A tryptophan lies at the heart of this site on a ClbS/DfsB family four-helix bundle protein from Actinomycetes, with a loop and a helix of a 63-residue minibinder gathered around it. All structures and changes in binding described here are predictions, not measurements.

Target sequence: MKAMARPRTKAELLDAASAQYRKLEQLVASMGAPMQEATFSFTGDRKHVEPHWRRDRDLRDVLAHLHSWQRMLVDWVSANRAGSPRPFLPDGYHWRTTPALNQRIWAEYQDMSLERVSAMLAESHADVLALIEGFSDEELFTKAYFSWTGTTSLGSYCVSATSSHYDWALKKLRVHMAMA

Starting binder: MRRLSRPLTEAEAAAIQRAIDANGPFGDLPPNVTKILEGFSEEEIEEINFAHAPGDGEEFLPR

Modelled complex:
């Protein structure tokens, strides 16, 4: 049954990515401008102590986080397909140190407006969908099909950067809305 | 399992899945999970992360 909850085909991946992005758009649109710009109240909440609850201060930060991981995915796939192999994580980072990477990402967007970051996310979302469209079902979901995806599949990276990451954002934003 | 230097217990796997479901796939995990992961290589952590990505445990949907 675990397979039923996670996209395992190209069609499922595209459907989930599109559906969850649309839900994110709808949730954001349901906020008024004051709520869209409001600082989160998570730092006063003992239930929400993991790094991302303290890192992200507002909606713009959440969207920037989603965008940046999608940009990393698109750039990584493009480089490997062009014959310029490189790892998914940037130089100097490992899976153990991704909280530090996430903090660096956070710092990069602090001078950008919510409007600009929203447009960047819309663009990177479209870029990831276009990327997915360019691969076959086998290329996406056969583990180790490409040498540069290690022991997993390109589709798993795409799920994590789209529907799974959007689900995380939706949960966090719903907590914000409930606390307002 | 051949991919891991030791198998995860059912309790460990459930804790990892719950944490990824709550905190996202890219590295913002609570101390109890990061302590579990201390015993594994970077390659093993990557494999664990993608085996437990949200959607695989489905939280976002049915239980």

The first mutant, with alanine in place of Asn23 and glutamate in place of Asp56, is predicted to bind worse than the start. In the binder's first helix, Asn23 lies against target Glu50 and hydrogen-bonds to target His52, which alanine's side chain cannot do. Asp56 only grazes target Arg6. The mutant cannot be placed reliably, so its contacts are unknown.

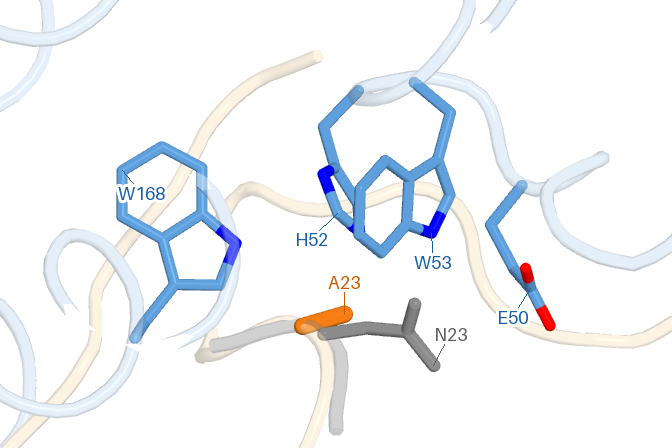
Alanine (orange) in place of Asn23 (gray), overlaid on the earlier pose, with target Glu50, His52 and Trp168 (blue). Dashes in these pictures mark polar contacts in a single prediction; some don't hold up in repeat predictions, and the text doesn't count them.

Tyrosine in place of Glu42, with aspartate in place of Glu47, is predicted to be very damaging. In the third helix, Glu42 forms a salt bridge with target Arg96 and hydrogen-bonds to the nearby backbone, while Glu47 scarcely reaches target Thr151. No dependable pose emerges, but the lost charge at 42 is a plausible cause.

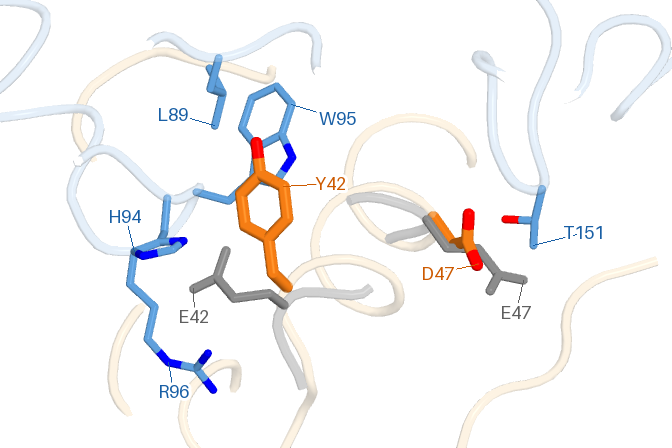
Tyrosine in place of Glu42 and aspartate in place of Glu47, overlaid on the earlier pose near target Trp95, Arg96 and Thr151.

With threonine in place of Phe26 and glutamate in place of Asp56, predicted binding is far worse. Phe26 reaches from a loop into a pocket lined by target Trp69, Phe88, Trp95 and Ala161. Small, polar threonine probably cannot fill it, though the mutant's placement is uncertain.

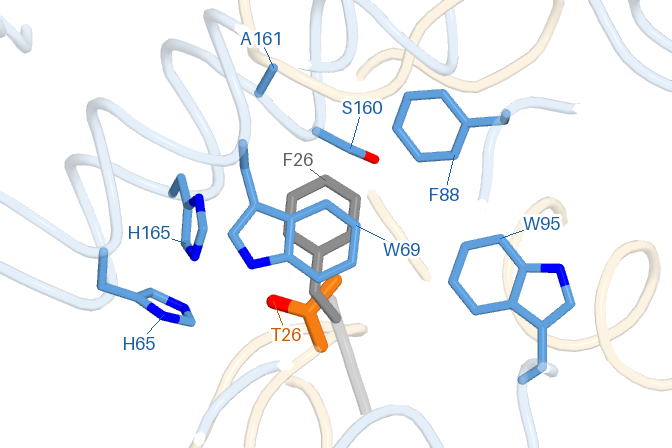
Threonine in place of Phe26, overlaid on the earlier pose among target Trp69, Phe88 and Trp95.

Isoleucine in place of Phe50, again with glutamate in place of Asp56, is predicted to bind far worse. The third helix loses a ring that rests on target Trp95, Thr152, Ser156 and Tyr157. No trustworthy pose shows what replaces those contacts.

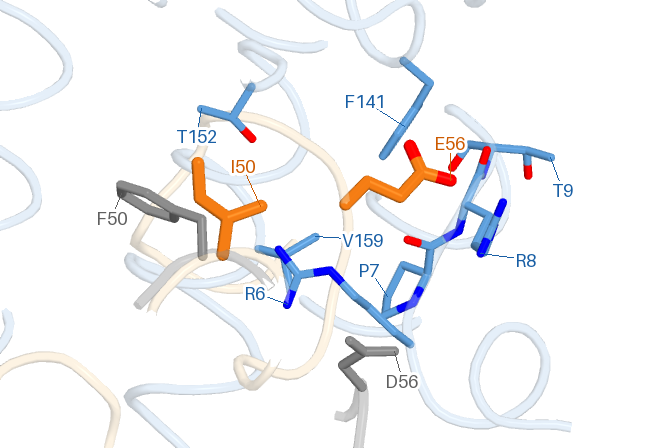
Isoleucine in place of Phe50 and glutamate in place of Asp56, overlaid on the earlier pose near target Arg6 and Thr152.

Leucine in place of Thr34, in the second helix, is predicted to be highly advantageous. Threonine has no lasting contact, whereas leucine reaches target Arg96, whose long hydrocarbon stem may suit a nonpolar neighbour. The binder's loop also gains backbone hydrogen bonds to target His165 and Thr98. This becomes the best design so far, and Leu34 is carried forward.

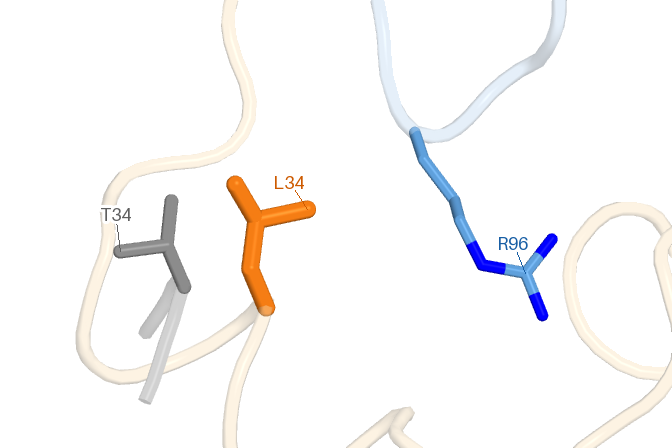
Leucine in place of Thr34, beside target Arg96.

Alanine in place of Asn49, in the third helix, is predicted to bind far worse than the Leu34 design. Asparagine only brushes target Trp95, and alanine makes no steady contact. The new loop hydrogen bonds disappear, but the local contacts do not explain so large an effect.

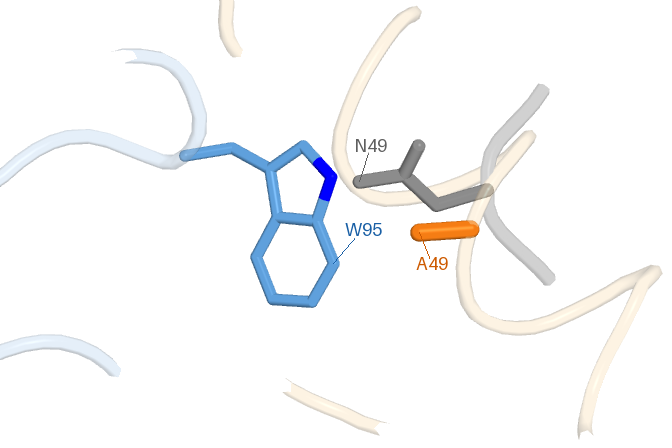
Alanine in place of Asn49, beside target Trp95.

Glutamate in place of Asp28 and arginine in place of Gly55, both in loops, are together predicted to be severely damaging. Asp28 hydrogen-bonds to target Asn102; the longer glutamate lies against target Pro51 and Pro99 without that bond. Arginine loses glycine's backbone pairing with target Arg6, and the binder shifts. Either substitution could be responsible.

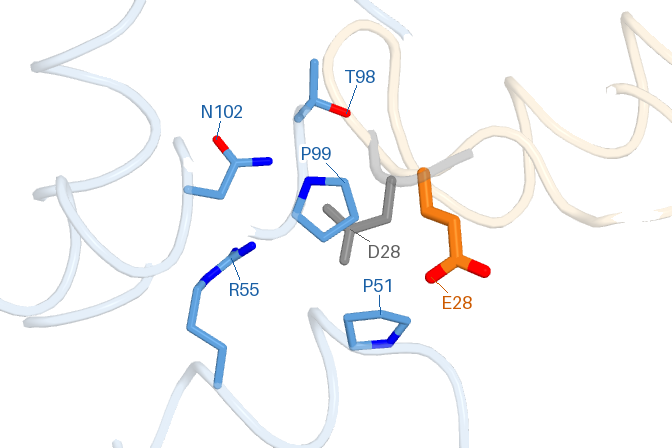
Glutamate in place of Asp28, near target Pro51, Pro99 and Asn102.

A mutant with aspartate in place of Ala22 and phenylalanine in place of Gly27 is predicted to bind much worse. Ala22 touches target Glu50 and bonds through its backbone to target His52. Aspartate only skims that histidine, perhaps repelled by the glutamate. Phe27 keeps the backbone bond to target Thr98 but may strain the loop.

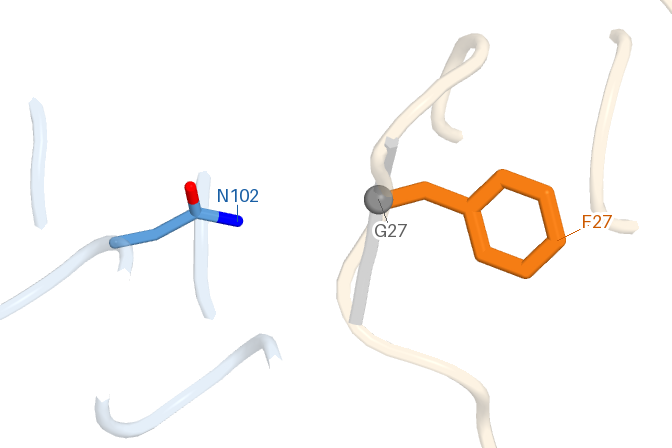
Phenylalanine in place of Gly27, near target Asn102.

Serine in place of Pro54, at the end of the third helix, is predicted to be damaging. Proline lightly touches target Arg6 and Ser164, while serine settles against target Val159. The binder's loop loses hydrogen bonds to target His165, Asn102 and Thr98, which may outweigh that gain.

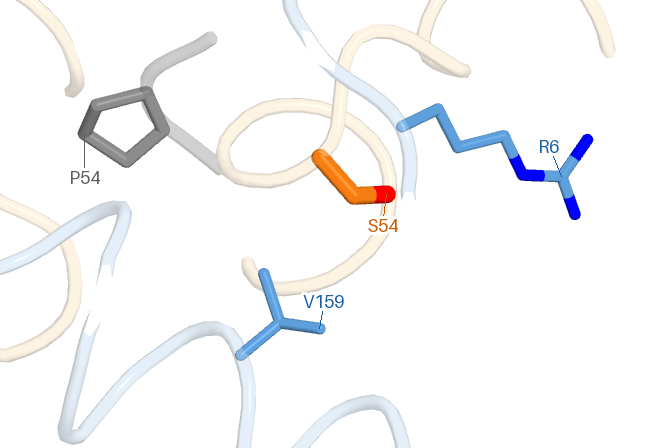
Serine in place of Pro54, with the old binder overlaid on the new pose, near target Arg6 and Val159.

Predicted binding is worse with aspartate in place of Glu42 and glycine in place of Pro54. The shorter acid stays against target His94 and Trp95 but loses the salt bridge to target Arg96. Glycine adds a backbone bond to target Arg6, yet may loosen the helix, and the binder moves.

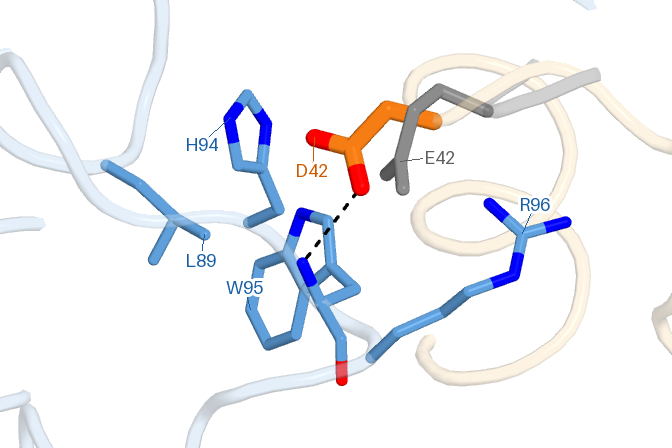
Aspartate in place of Glu42, near target His94, Trp95 and Arg96.

Aspartate in place of Asn23, with histidine in place of Glu43, is predicted to be very damaging. The original residues contact target Glu50 and Thr151, respectively. An acid beside that glutamate could be repelled, but there is no reliable pose to support the idea.

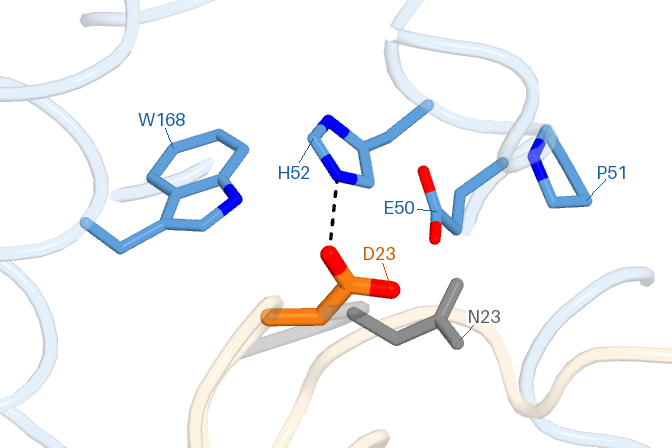
Aspartate in place of Asn23, near target Glu50 and His52.

Isoleucine in place of Phe50, now alone, is predicted to bind far worse than the best design so far. It retains contact with target Trp95, Ser156 and Tyr157 and adds backbone bonds to target Arg6 and Ser160, but leaves target Thr152. Binder Glu46 also loses its bond to target Thr151. The branched side chain may seat this version of the helix less well.

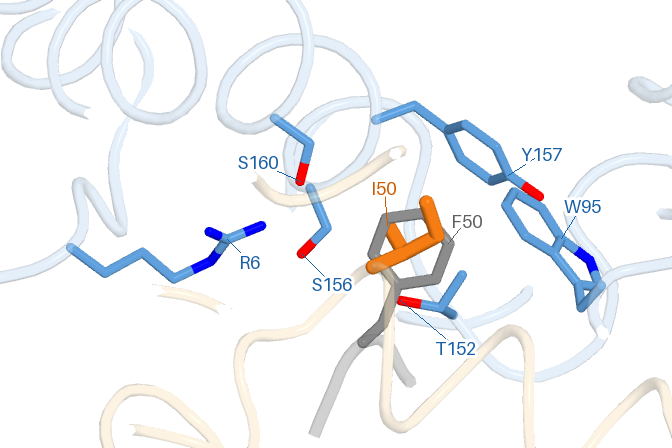
Isoleucine in place of Phe50, among target Trp95, Thr152, Ser156 and Tyr157.

Combining isoleucine in place of Phe50 with serine in place of Pro54 is predicted to be advantageous, although each was unfavorable alone. Isoleucine contacts only target Ser156 and Tyr157, while serine touches target Val159 and now hydrogen-bonds to target Ser156. Removing both the bulky ring and the rigid proline may let the helix settle differently. Both substitutions join Leu34 in the best design so far.

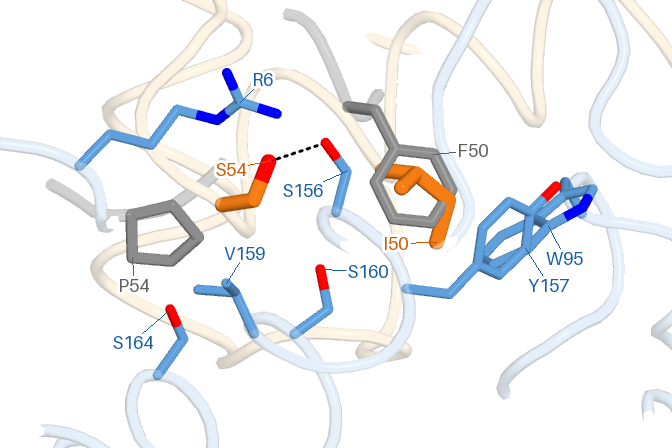
Isoleucine in place of Phe50 and serine in place of Pro54, near target Ser156, Tyr157 and Val159.

Threonine in place of Arg3 is predicted to be neutral and is not kept. Near the binder's amino terminus, arginine has no stable partner and threonine merely grazes target Thr151, so little seems to be at stake.

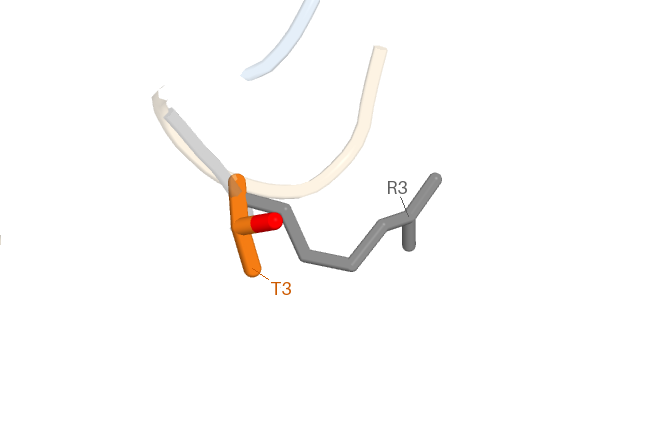
Threonine in place of Arg3, with no target residue close enough to draw.

With tyrosine in place of Ser54 and methionine in place of Glu59, the design is predicted to bind better. Tyrosine gives up serine's hydrogen bond but extends to target Arg6, Pro7 and Phe141, bonding to that proline's backbone. In the fourth helix, methionine trades a salt bridge with target Lys143 for packing against that lysine and target Thr151. Either could help by burying more surface, and both are carried forward.

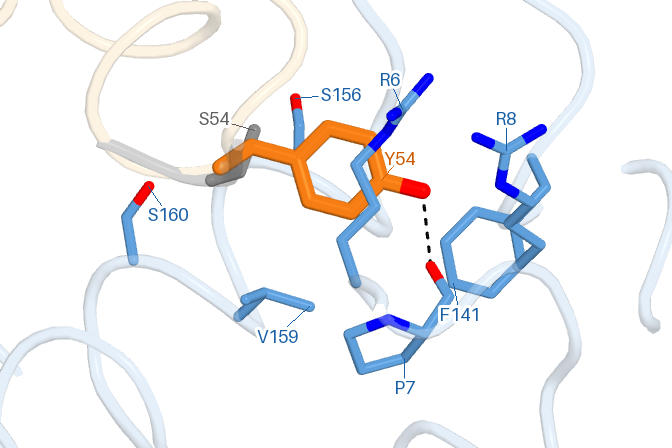
Tyrosine in place of Ser54, among target Arg6, Pro7, Phe141 and Val159.

Phenylalanine in place of Ile50 is predicted to be strongly damaging. The restored ring regains target Trp95 and Thr152 but leaves target Ser156, and the binder shifts, with its Ala22 losing hold of target Glu50 and His52. The residue that suited the Pro54 design apparently fits poorly in this one.

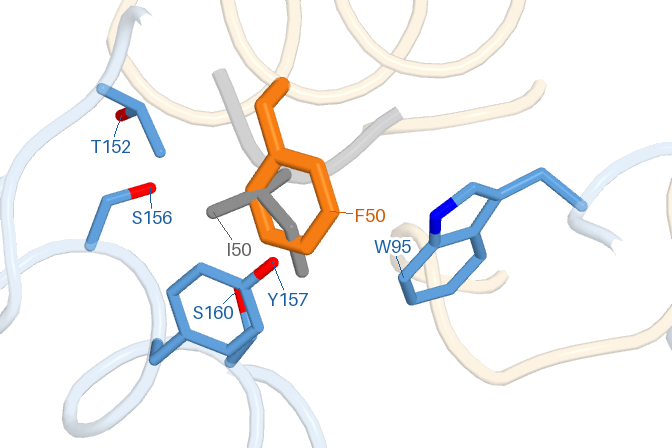
Phenylalanine in place of Ile50, near target Trp95, Thr152 and Tyr157.

Aspartate in place of Glu42, with alanine in place of Tyr54, is predicted to be tolerated, with little net change. This time aspartate keeps the salt bridge to target Arg96, while alanine retains only target Ser156 and Val159. The tyrosine ring may therefore be dispensable, unless the substitutions offset each other. Neither is kept.

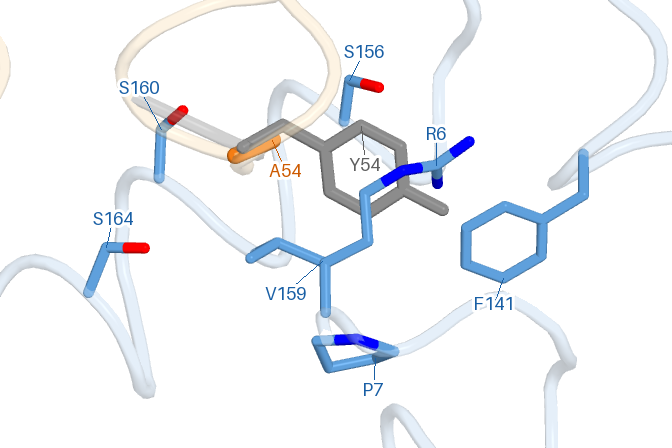
Alanine in place of Tyr54, near target Phe141, Ser156 and Val159.

Valine in place of Ile45, in the third helix, leaves predicted binding about the same and is not adopted. The shorter side chain keeps target Arg96 but loses target Trp95. Binder Ile50 now reaches that tryptophan, possibly compensating.

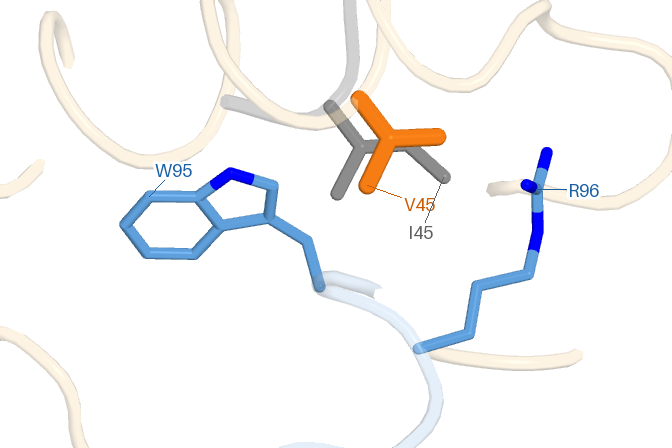
Valine in place of Ile45, beside target Trp95 and Arg96.

The best design overall carries Leu34, Ile50, Tyr54 and Met59. Its interface is modelled with confidence, and it is predicted to bind far better than the start.

Final binder: MRRLSRPLTEAEAAAIQRAIDANGPFGDLPPNVLKILEGFSEEEIEEINIAHAYGDGEMFLPR

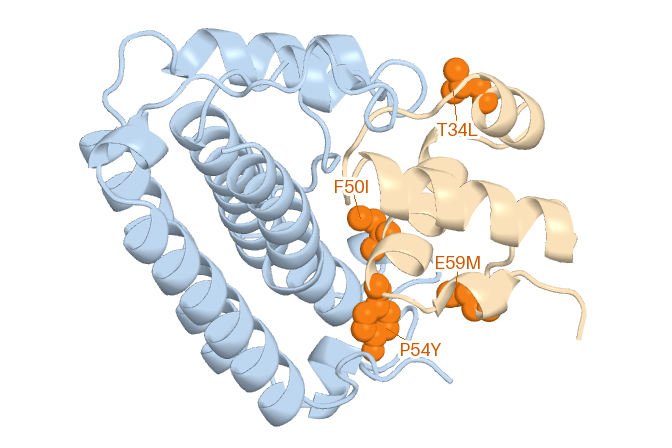
The final complex, with the target pale blue, the binder pale orange and side chains that differ from the start as orange spheres.

The predictions favor a binder that surrounds target Trp95 and Arg96, with leucine at binder position 34, an acid at 42 that reaches the arginine, isoleucine or valine at 45, and asparagine rather than alanine at 49. They also favor keeping binder Phe26 in the aromatic pocket and binder Asp28 beside target Asn102, although the evidence for 26, 28 and 42 comes from paired substitutions.

Along target Ser156, Tyr157 and Val159, binder positions 50 and 54 are best chosen together. Phenylalanine is preferred at 50 while 54 is proline, but the better predictions pair isoleucine with serine or, alongside Met59, with tyrosine or even alanine. Changes to avoid, all seen only in double mutants, include a small polar residue at 26, loss of the acid at 42, bulky replacements for binder Gly27 or Gly55, and acids at 22 or 23 facing target Glu50.